Minibinder mutants against a GxxExxY protein

The target is a GxxExxY protein from the PVC group: MKHEALSRSVIGAAMAVLNELRPGLDEKVYENAMVVELKHRGHQVDQQSRFPVYYRESQVGVLVPDLIVDGVLIADPKVVSVFNDNHVAQMVGYLAISQLEVALLLNFKHAKLEWKRIVR

The starting minibinder is: QYYYYLSQLKSLLDELLREFPDDETIREFVEDILEYLEKRSARNVEVLANLIEFVEAVLRAKRASSSGGGSRSKFFFIWDDDGDAYFIEVSQ

This is the structural model for those sequences.
């Protein structure tokens, strides 16, 4: 699978963050901790990269994924009771517009990390 | 050649169904792929190659889980009318 080793590293980083900080914090805290942990593991991390959205050659918006790891993988930290179809649809849209190939939804709500990997 | 990859993919899907006949998630996964192949897929060799790799990964994961007493991951396939295909692996 595309970027399988990188996916495992990012999932491992998320597990380490959740194990250290525990559930119950705001989503942004986990996002920022992910940046610290991923950089500690030697990854390049871009927060708030911007991808313009065009309709008939007019820019109608911009997508801003939370994290891009090593320029190829979108990581999206969440604090939600369960993942739903809208979370998956958002990641599908991110991949289609950015032309990146892998996205990870990472749920920090519970004691055990829940994740979904979406591959394009 | 597209038809060679298609034959290979169908063989892998049959293997999944034979090895895990009572797994509802596997049945749904296979049905979604077959629907994609039947209804309006462009004859895209790249998509077939990616599907083959994904189904092989699913097969390996399911075989490993059955020796360990249960499934660790769930797998889904989603496609749209524009010809894009997405593979979803879910933790558990």
């Amino acid at each position: 699978m595309k970027h399988e080793a990188l996916s495992r590293s990012v999932i491992g980083a998320a597990m380490a963050v959740l194990n250290e900080l525990r559930p119950g914090l705001d989503e942004k805290v986990y996002e920022n901790a992910m940046v610290v942990e991923l950089k500690h593991r030697g990854h390049q991390v871009d927060q708030q990269s911007r991808f313009p959205v065009y309709y008939r050659e007019s820019q109608v918006g911009v997508l801003v994924p939370d994290l891009i790891v090593d320029g190829v993988l979108i990581a999206d930290p969440k604090v939600v009771s369960v993942f739903n179809d809208n979370h998956v649809a958002q990641m599908v849209g991110y991949l289609a517009i950015s032309q990146l190939e892998v996205a990870l939804l990472l749920n920090f709500k519970h004691a055990k990390l829940e994740w979904k990997r979406i591959v394009r | 050649q597209y038809y060679y990859y298609l034959s290979q993919l169908k063989s892998l899907l049959d293997e999944l169904l034979r090895e895990f006949p009572d797994d509802e998630t596997i049945r749904e996964f296979v049905e979604d792929i077959l629907e994609y192949l039947e209804k309006r897929s462009a004859r895209n060799v790249e998509v077939l190659a990616n599907l083959i790799e994904f189904v092989e990964a699913v097969l390996r994961a399911k075989r490993a889980s059955s020796s360990g007493g249960g499934s660790r991951s769930k797998f889904f396939f989603i496609w749209d009318d524009d010809g894009d295909a997405y593979f979803i692996e879910v933790s558990q």

All structures and outcomes here are computed rather than measured, and each change in binding reflects how a structure prediction model rates that mutant's interface.

The first mutant, I78V/Y86E/E89K, comes out far behind the starting design in the prediction. In the starting binder, Y86 and E89 lie on the second strand. Y86 rests against target V92, L95, I118 and R120, while E89 touches target W115 and forms a backbone hydrogen bond and a salt bridge with R117. I78, on the first strand, has no stable contact. The mutant cannot be placed reliably. A charge on a largely hydrophobic patch and a lysine facing an arginine are both plausible causes.

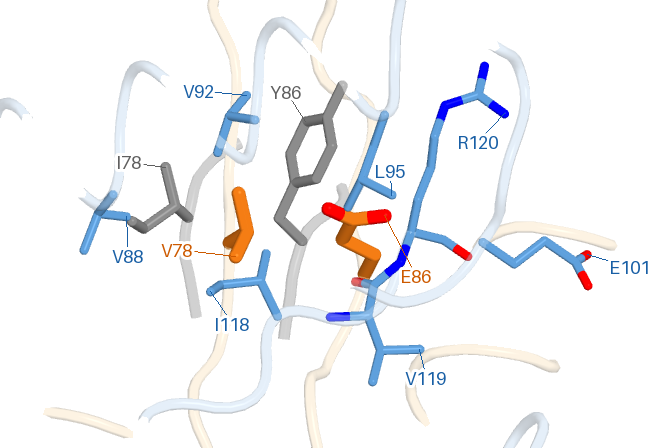
Y86E and I78V laid onto the earlier pose near target V92, L95, I118 and R120, with old side chains gray, new ones orange and target residues blue. Here and below, any dashes link polar atoms that lie close in one sampled model; the text counts only contacts that most of the models share.

F54V/Y86F/I88R is predicted to destabilize the starting complex severely, leaving no dependable pose. Binder F54, on the third helix, originally lies against target M1, and binder I88 against target I118. The edits shrink the first side chain, put a charge on the second and remove the hydroxyl of Y86. Their effects cannot be separated here.

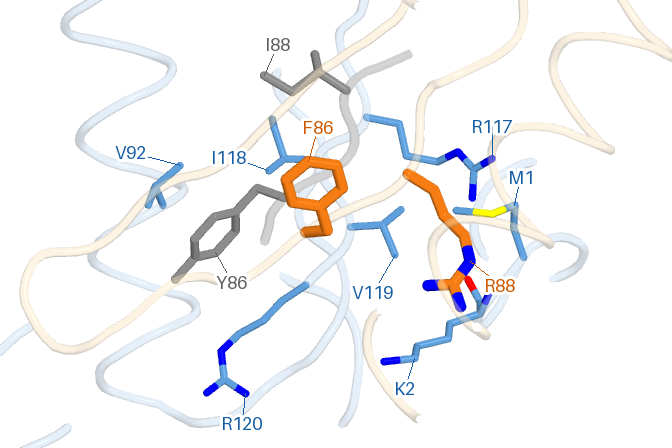
Y86F and I88R laid onto the earlier pose, with target M1, V92, I118 and R120.

With F87M alone, the binder is less likely to bind, by the model. F87, on the second strand, contacts target M1 and V119 and shares a backbone hydrogen bond with V119. Methionine keeps the hydrophobic character but replaces a rigid ring with a flexible chain. The model finds no convincing placement, so what the new side chain does is unknown.

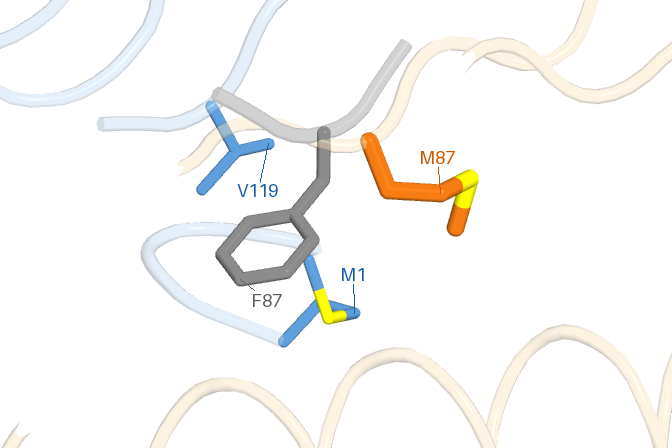
F87M laid onto the earlier pose beside target M1 and V119.

A57G comes out far ahead in the prediction and becomes the current lead. Binder A57, on the third helix, sits against target M1, whereas glycine only grazes it. The contacts do not explain the gain, and glycine usually makes a helix less stable.

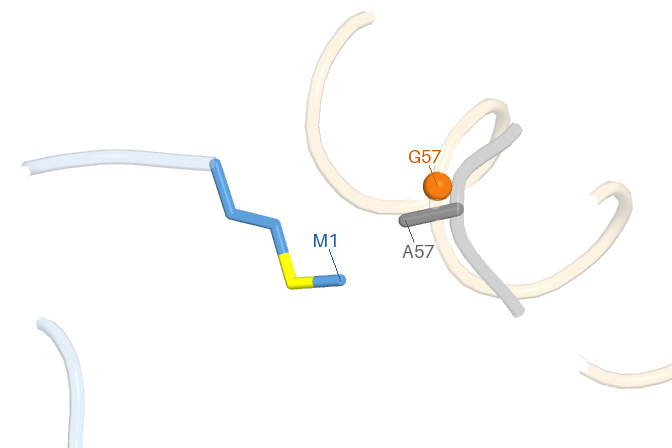
A57G beside target M1.

The mutant L48A/D84N/V90S is predicted to stabilize the complex further, and all three edits are carried forward. Binder positions 48, on the third helix, and 84, on the second strand, make no lasting target contact before or after. Farther along that strand, V90 leans on target K116, and its replacement S90 hydrogen-bonds to it. Binder Q92 also gains contact with target E114. A small polar group may suit this charged stretch of the target, although no edit can be credited individually.

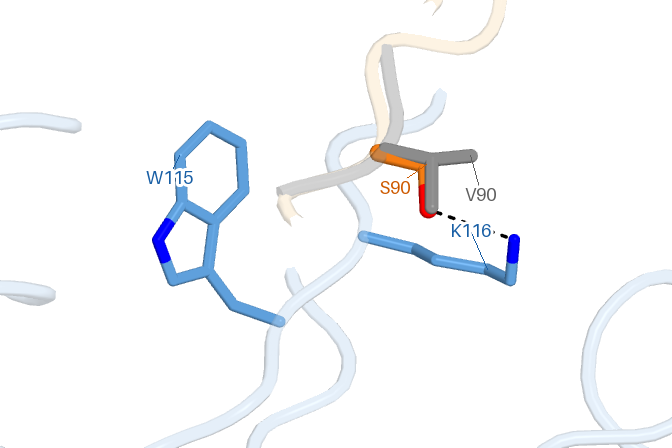
V90S with target W115 and K116.

A85P falls far behind the current lead in the prediction and yields no reliable pose. Binder A85 only brushes target V119 and R120, so there is little side-chain contact to lose. Proline, however, lacks an amide hydrogen and restricts the backbone, and it probably distorts the strand that runs along the target.

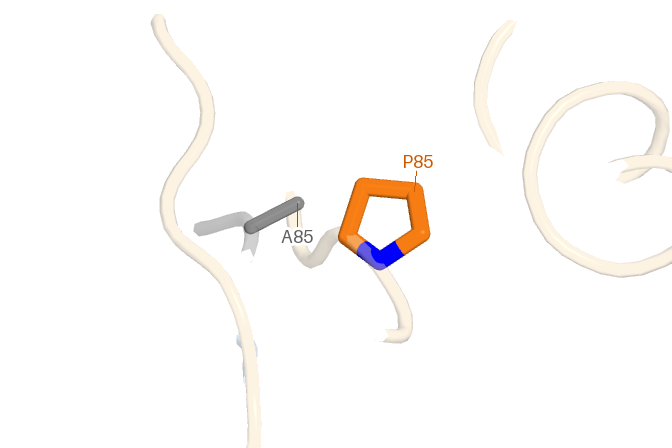
A85P laid onto the earlier pose, with no target residue close enough to be drawn.

R60K/A85P/I88V is also much less likely to bind, by the model, and its position on the target is uncertain. In the current lead, binder R60 on the third helix skims target M1, and binder I88 lightly touches target V88, R117 and I118. The edits at these two positions are conservative. The proline was damaging by itself and could account for the whole result.

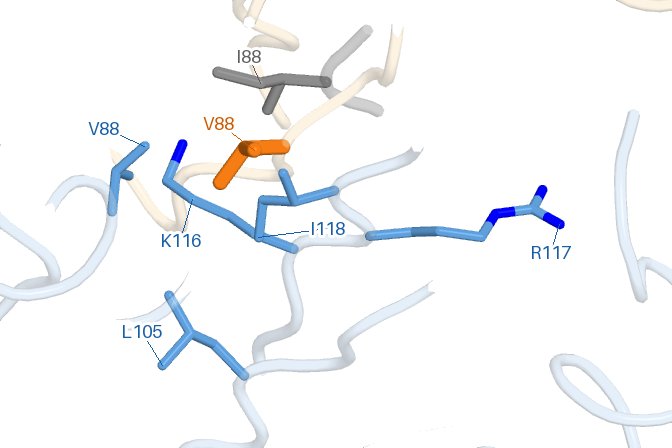
I88V laid onto the earlier pose, with target V88, K116, R117 and I118.

F87M, now made in the current lead, is predicted to destabilize the complex strongly. M87 keeps the backbone hydrogen bond to target V119 but loses the side-chain contact that F87 made there. Binder Y86 gains contact with target L95, and I88 with target K116 and I118, while Q92 leaves target E114. In this setting methionine seems to give up the ring's packing without finding a partner of its own.

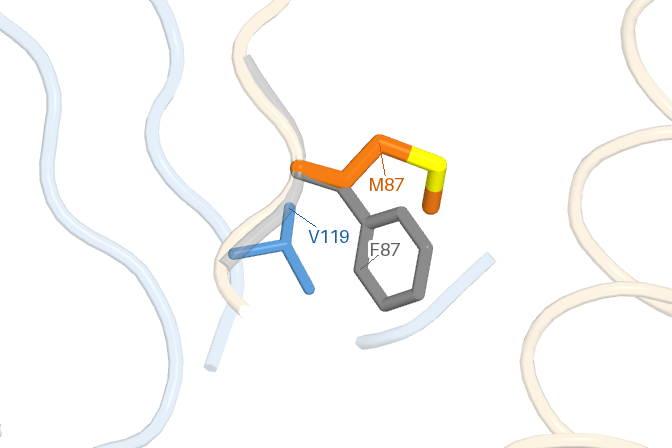
F87M beside target V119.

The prediction puts E53D/A85P/F87M far behind the current lead. Binder position 53, on the third helix, has no stable target contact as either acid, and P85 loses the faint contacts of alanine. M87 lies against both target M1 and V119 and retains its backbone bond. That added contact does not rescue a mutant carrying two edits that each fared badly alone.

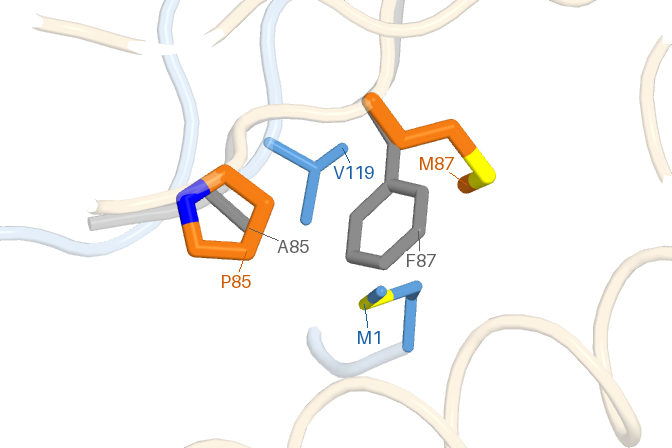
F87M and A85P with target M1 and V119.

For G57N/Y86E/E89K, the model makes binding far less likely and settles on no trustworthy pose. Asparagine replaces the binder glycine that grazes target M1. The other edits remove the ring lying on target V92, I118 and R120 and reverse the charge paired with target R117. Y86E and E89K also appeared together in the first mutant, which casts suspicion on that pair and leaves the effect of N57 unknown.

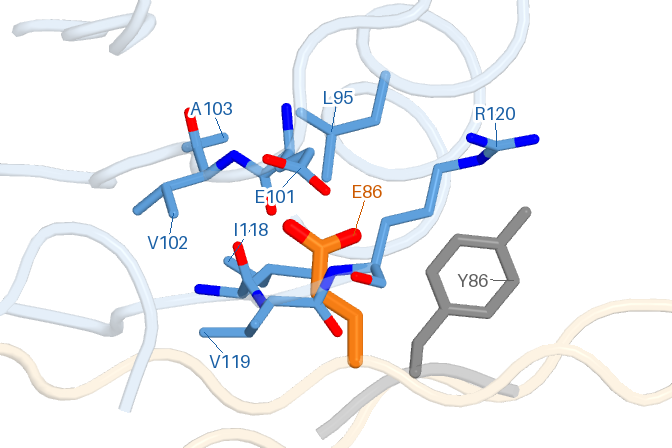
Y86E laid onto the earlier pose near target L95, E101, I118 and R120.

G57Y comes out ahead in the prediction and takes over as the current lead. Where glycine hardly reached target M1, binder Y57 rests against M1 and E4 and hydrogen-bonds to target R117. Tyrosine offers a broad ring with a polar tip, which appears to let the helix engage both the target's N-terminus and its strand. Since both glycine and tyrosine have brought predicted gains here, size alone is a poor guide.

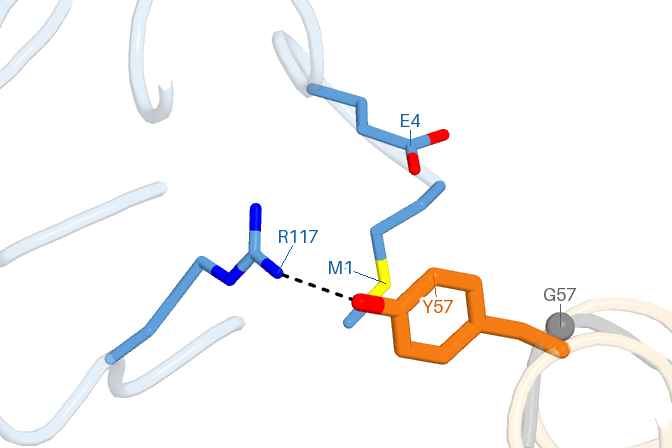
G57Y with target M1, E4 and R117.

F87M, made this time alongside Y57, is predicted to stabilize the complex and is carried forward. M87 exchanges the ring's packing on target V119 for contact with target M1, keeping the backbone bond to V119. Binder E53 also comes against M1, and Y86 gains target L95 and V119. The same edit in the preceding lead, which differed only in having G57, gave a large predicted loss. Its value therefore depends on position 57, perhaps because tyrosine helps arrange the side chains around M1 in a way that suits a flexible neighbor.

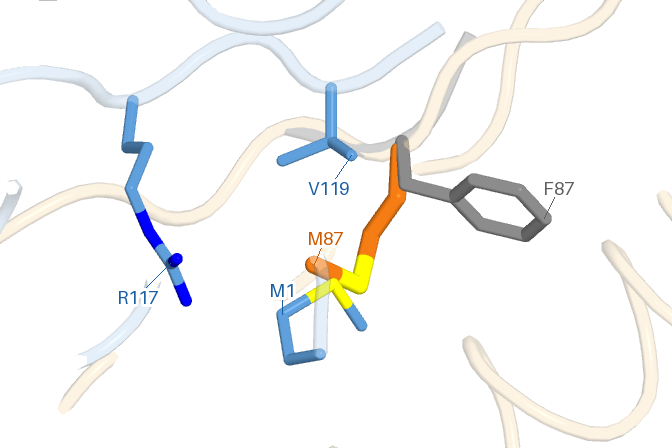
F87M with target M1, R117 and V119.

M87Y leaves the binder less likely to bind than the current lead, by the model. Y87 keeps the backbone bond and lies against target V119, but it lacks methionine's contact with M1. Binder I88 gains target I118, while E53 loses its packing on M1, F54 on V119 and Y86 on L95. With Y57 present, a ring at position 87 seems to fit the surrounding cluster less well than methionine.

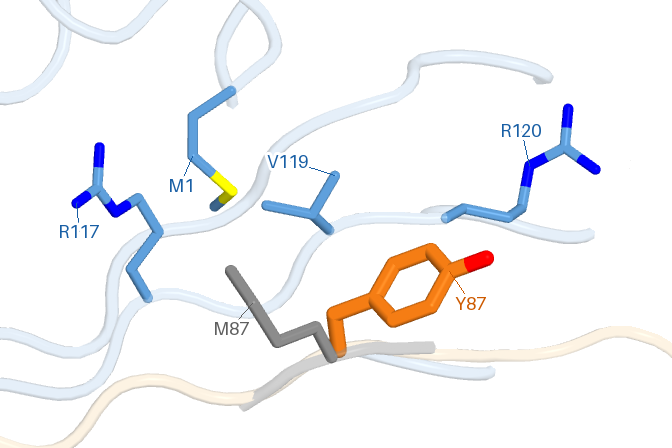
M87Y with target M1, R117, V119 and R120.

A large destabilization is predicted for E89W. Binder W89 keeps the backbone bond to target R117 and the packing on W115 and R117, and it also reaches M1 and V119, while I88 gains target I118. However, the salt bridge to R117 is gone. Binder Y57 also loses its hydrogen bond to R117 and its contact with E4, and F54 leaves V119. The extra hydrophobic surface apparently cannot replace the polar network around the target arginine.

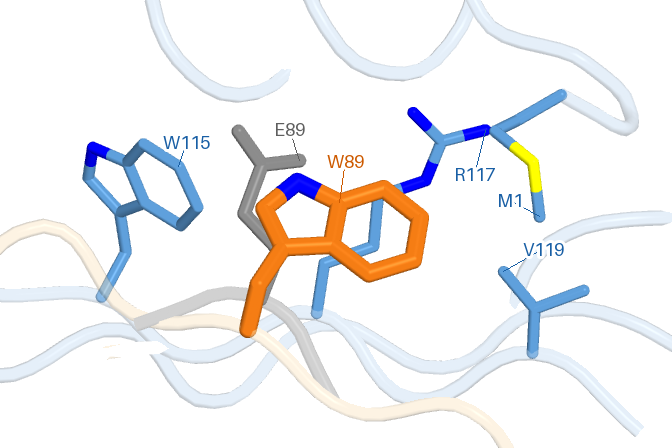
E89W with target M1, W115, R117 and V119.

Y86F comes out about level in the prediction, so the current lead keeps its tyrosine. Either binder ring lies against target V92, L95, I118, V119 and R120, and the hydroxyl appears dispensable. This suggests that F54V or I88R drove the earlier predicted loss with F54V/Y86F/I88R, although that mutant had a different background.

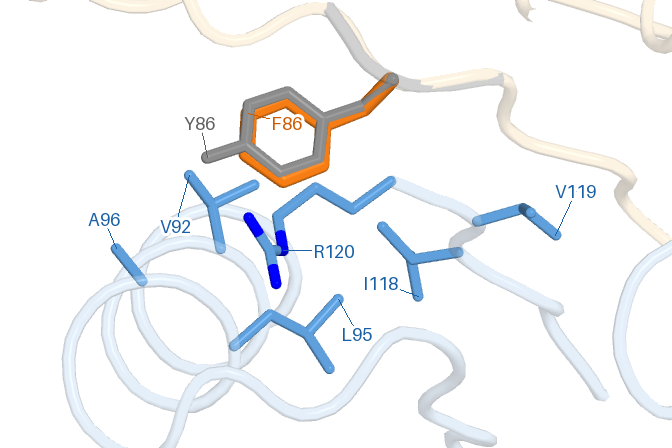
Y86F with target V92, L95, I118, V119 and R120.

E53D/S71E/I88V is far less likely to bind, by the model. Binder E53 lies against target M1 and hydrogen-bonds to the backbone of M1 and K2, whereas the shorter D53 forms a salt bridge with K2 instead. Binder V88 sits more firmly on target I118 than isoleucine did, and loop position 71 stays without a stable contact. Both F54 and Y57 lose target M1, and contact with V119 passes from F54 to Y57. The loosened hold on M1 is a plausible cause, but it cannot be assigned to one edit.

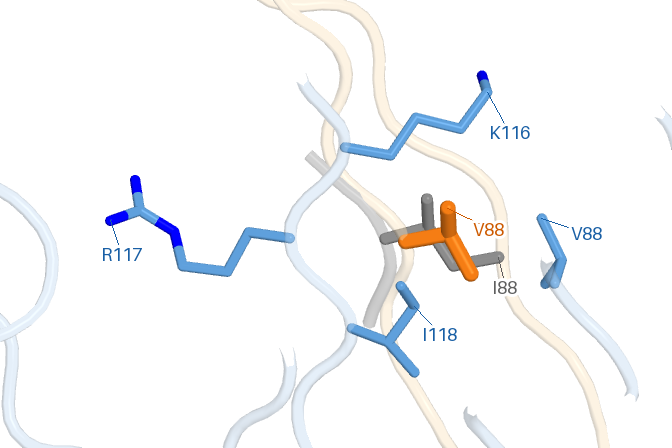
I88V with target V88, K116, R117 and I118.

Y57F removes only a hydroxyl and comes out far behind in the prediction. Binder F57 cannot make the hydrogen bond to target R117, and its ring contacts K2 and V119 instead of M1 and E4. Binder E53 and F54 lose their hold on M1 as well. Unlike the hydroxyl of Y86, this one seems to position its ring and, through it, the neighboring contacts.

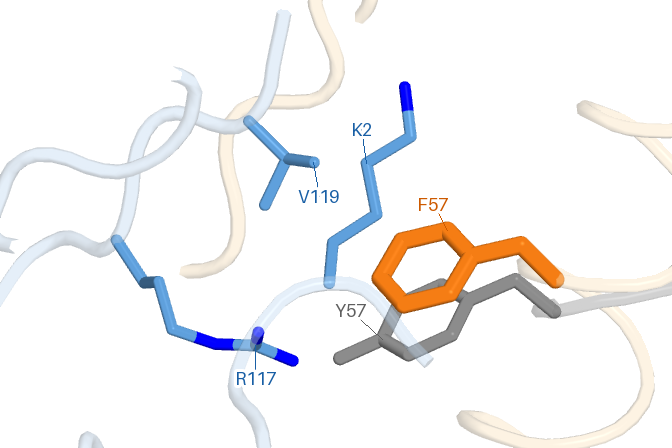
Y57F, with the old binder laid onto the new pose, near target K2, R117 and V119.

The best design overall is L48A/A57Y/D84N/F87M/V90S, which has a confidently modelled interface and comes out far ahead of the start in the prediction: QYYYYLSQLKSLLDELLREFPDDETIREFVEDILEYLEKRSARNVEVAANLIEFVEYVLRAKRASSSGGGSRSKFFFIWDDDGNAYMIESSQ

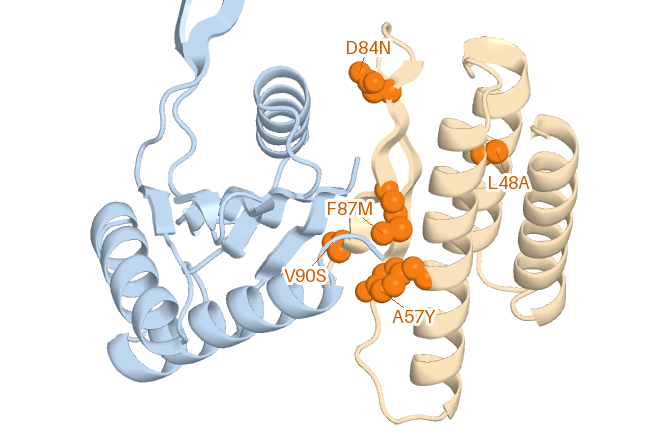
The final complex, with the target pale blue, the binder pale orange and the side chains that differ from the start as orange spheres.

The predictions favor a binder that pairs a strand with the target's strand while a helix covers the target's N-terminus. Backbone hydrogen bonds run from binder positions 87, 89 and 91 to target V119, R117 and W115. Along this strand, the model favors an aromatic ring at 86, either tyrosine or phenylalanine, for the patch around target V92, L95 and I118. It favors glutamate at 89 for target R117, and methionine at 87 for target M1, provided that 57 is tyrosine. S90 and N84 hydrogen-bond to target K116 and R120 in the final model, though neither edit was tested alone.

On the helix, the predictions favor tyrosine at 57, with its ring on target M1 and E4 and its hydroxyl at R117. The best design also keeps glutamate at 53 for the target's N-terminal backbone and phenylalanine at 54 for M1 and V119, while binder N50 and R60 add polar links to target K2 and E4.

The predictions disfavor proline at binder position 85, tryptophan at 89, phenylalanine at 57, and a ring at 87 once Y57 is present. Glutamate at 86, lysine at 89, arginine at 88, valine at 54 or 88 and aspartate at 53 appear only in combined mutants that fall far behind, so the case against each is less certain.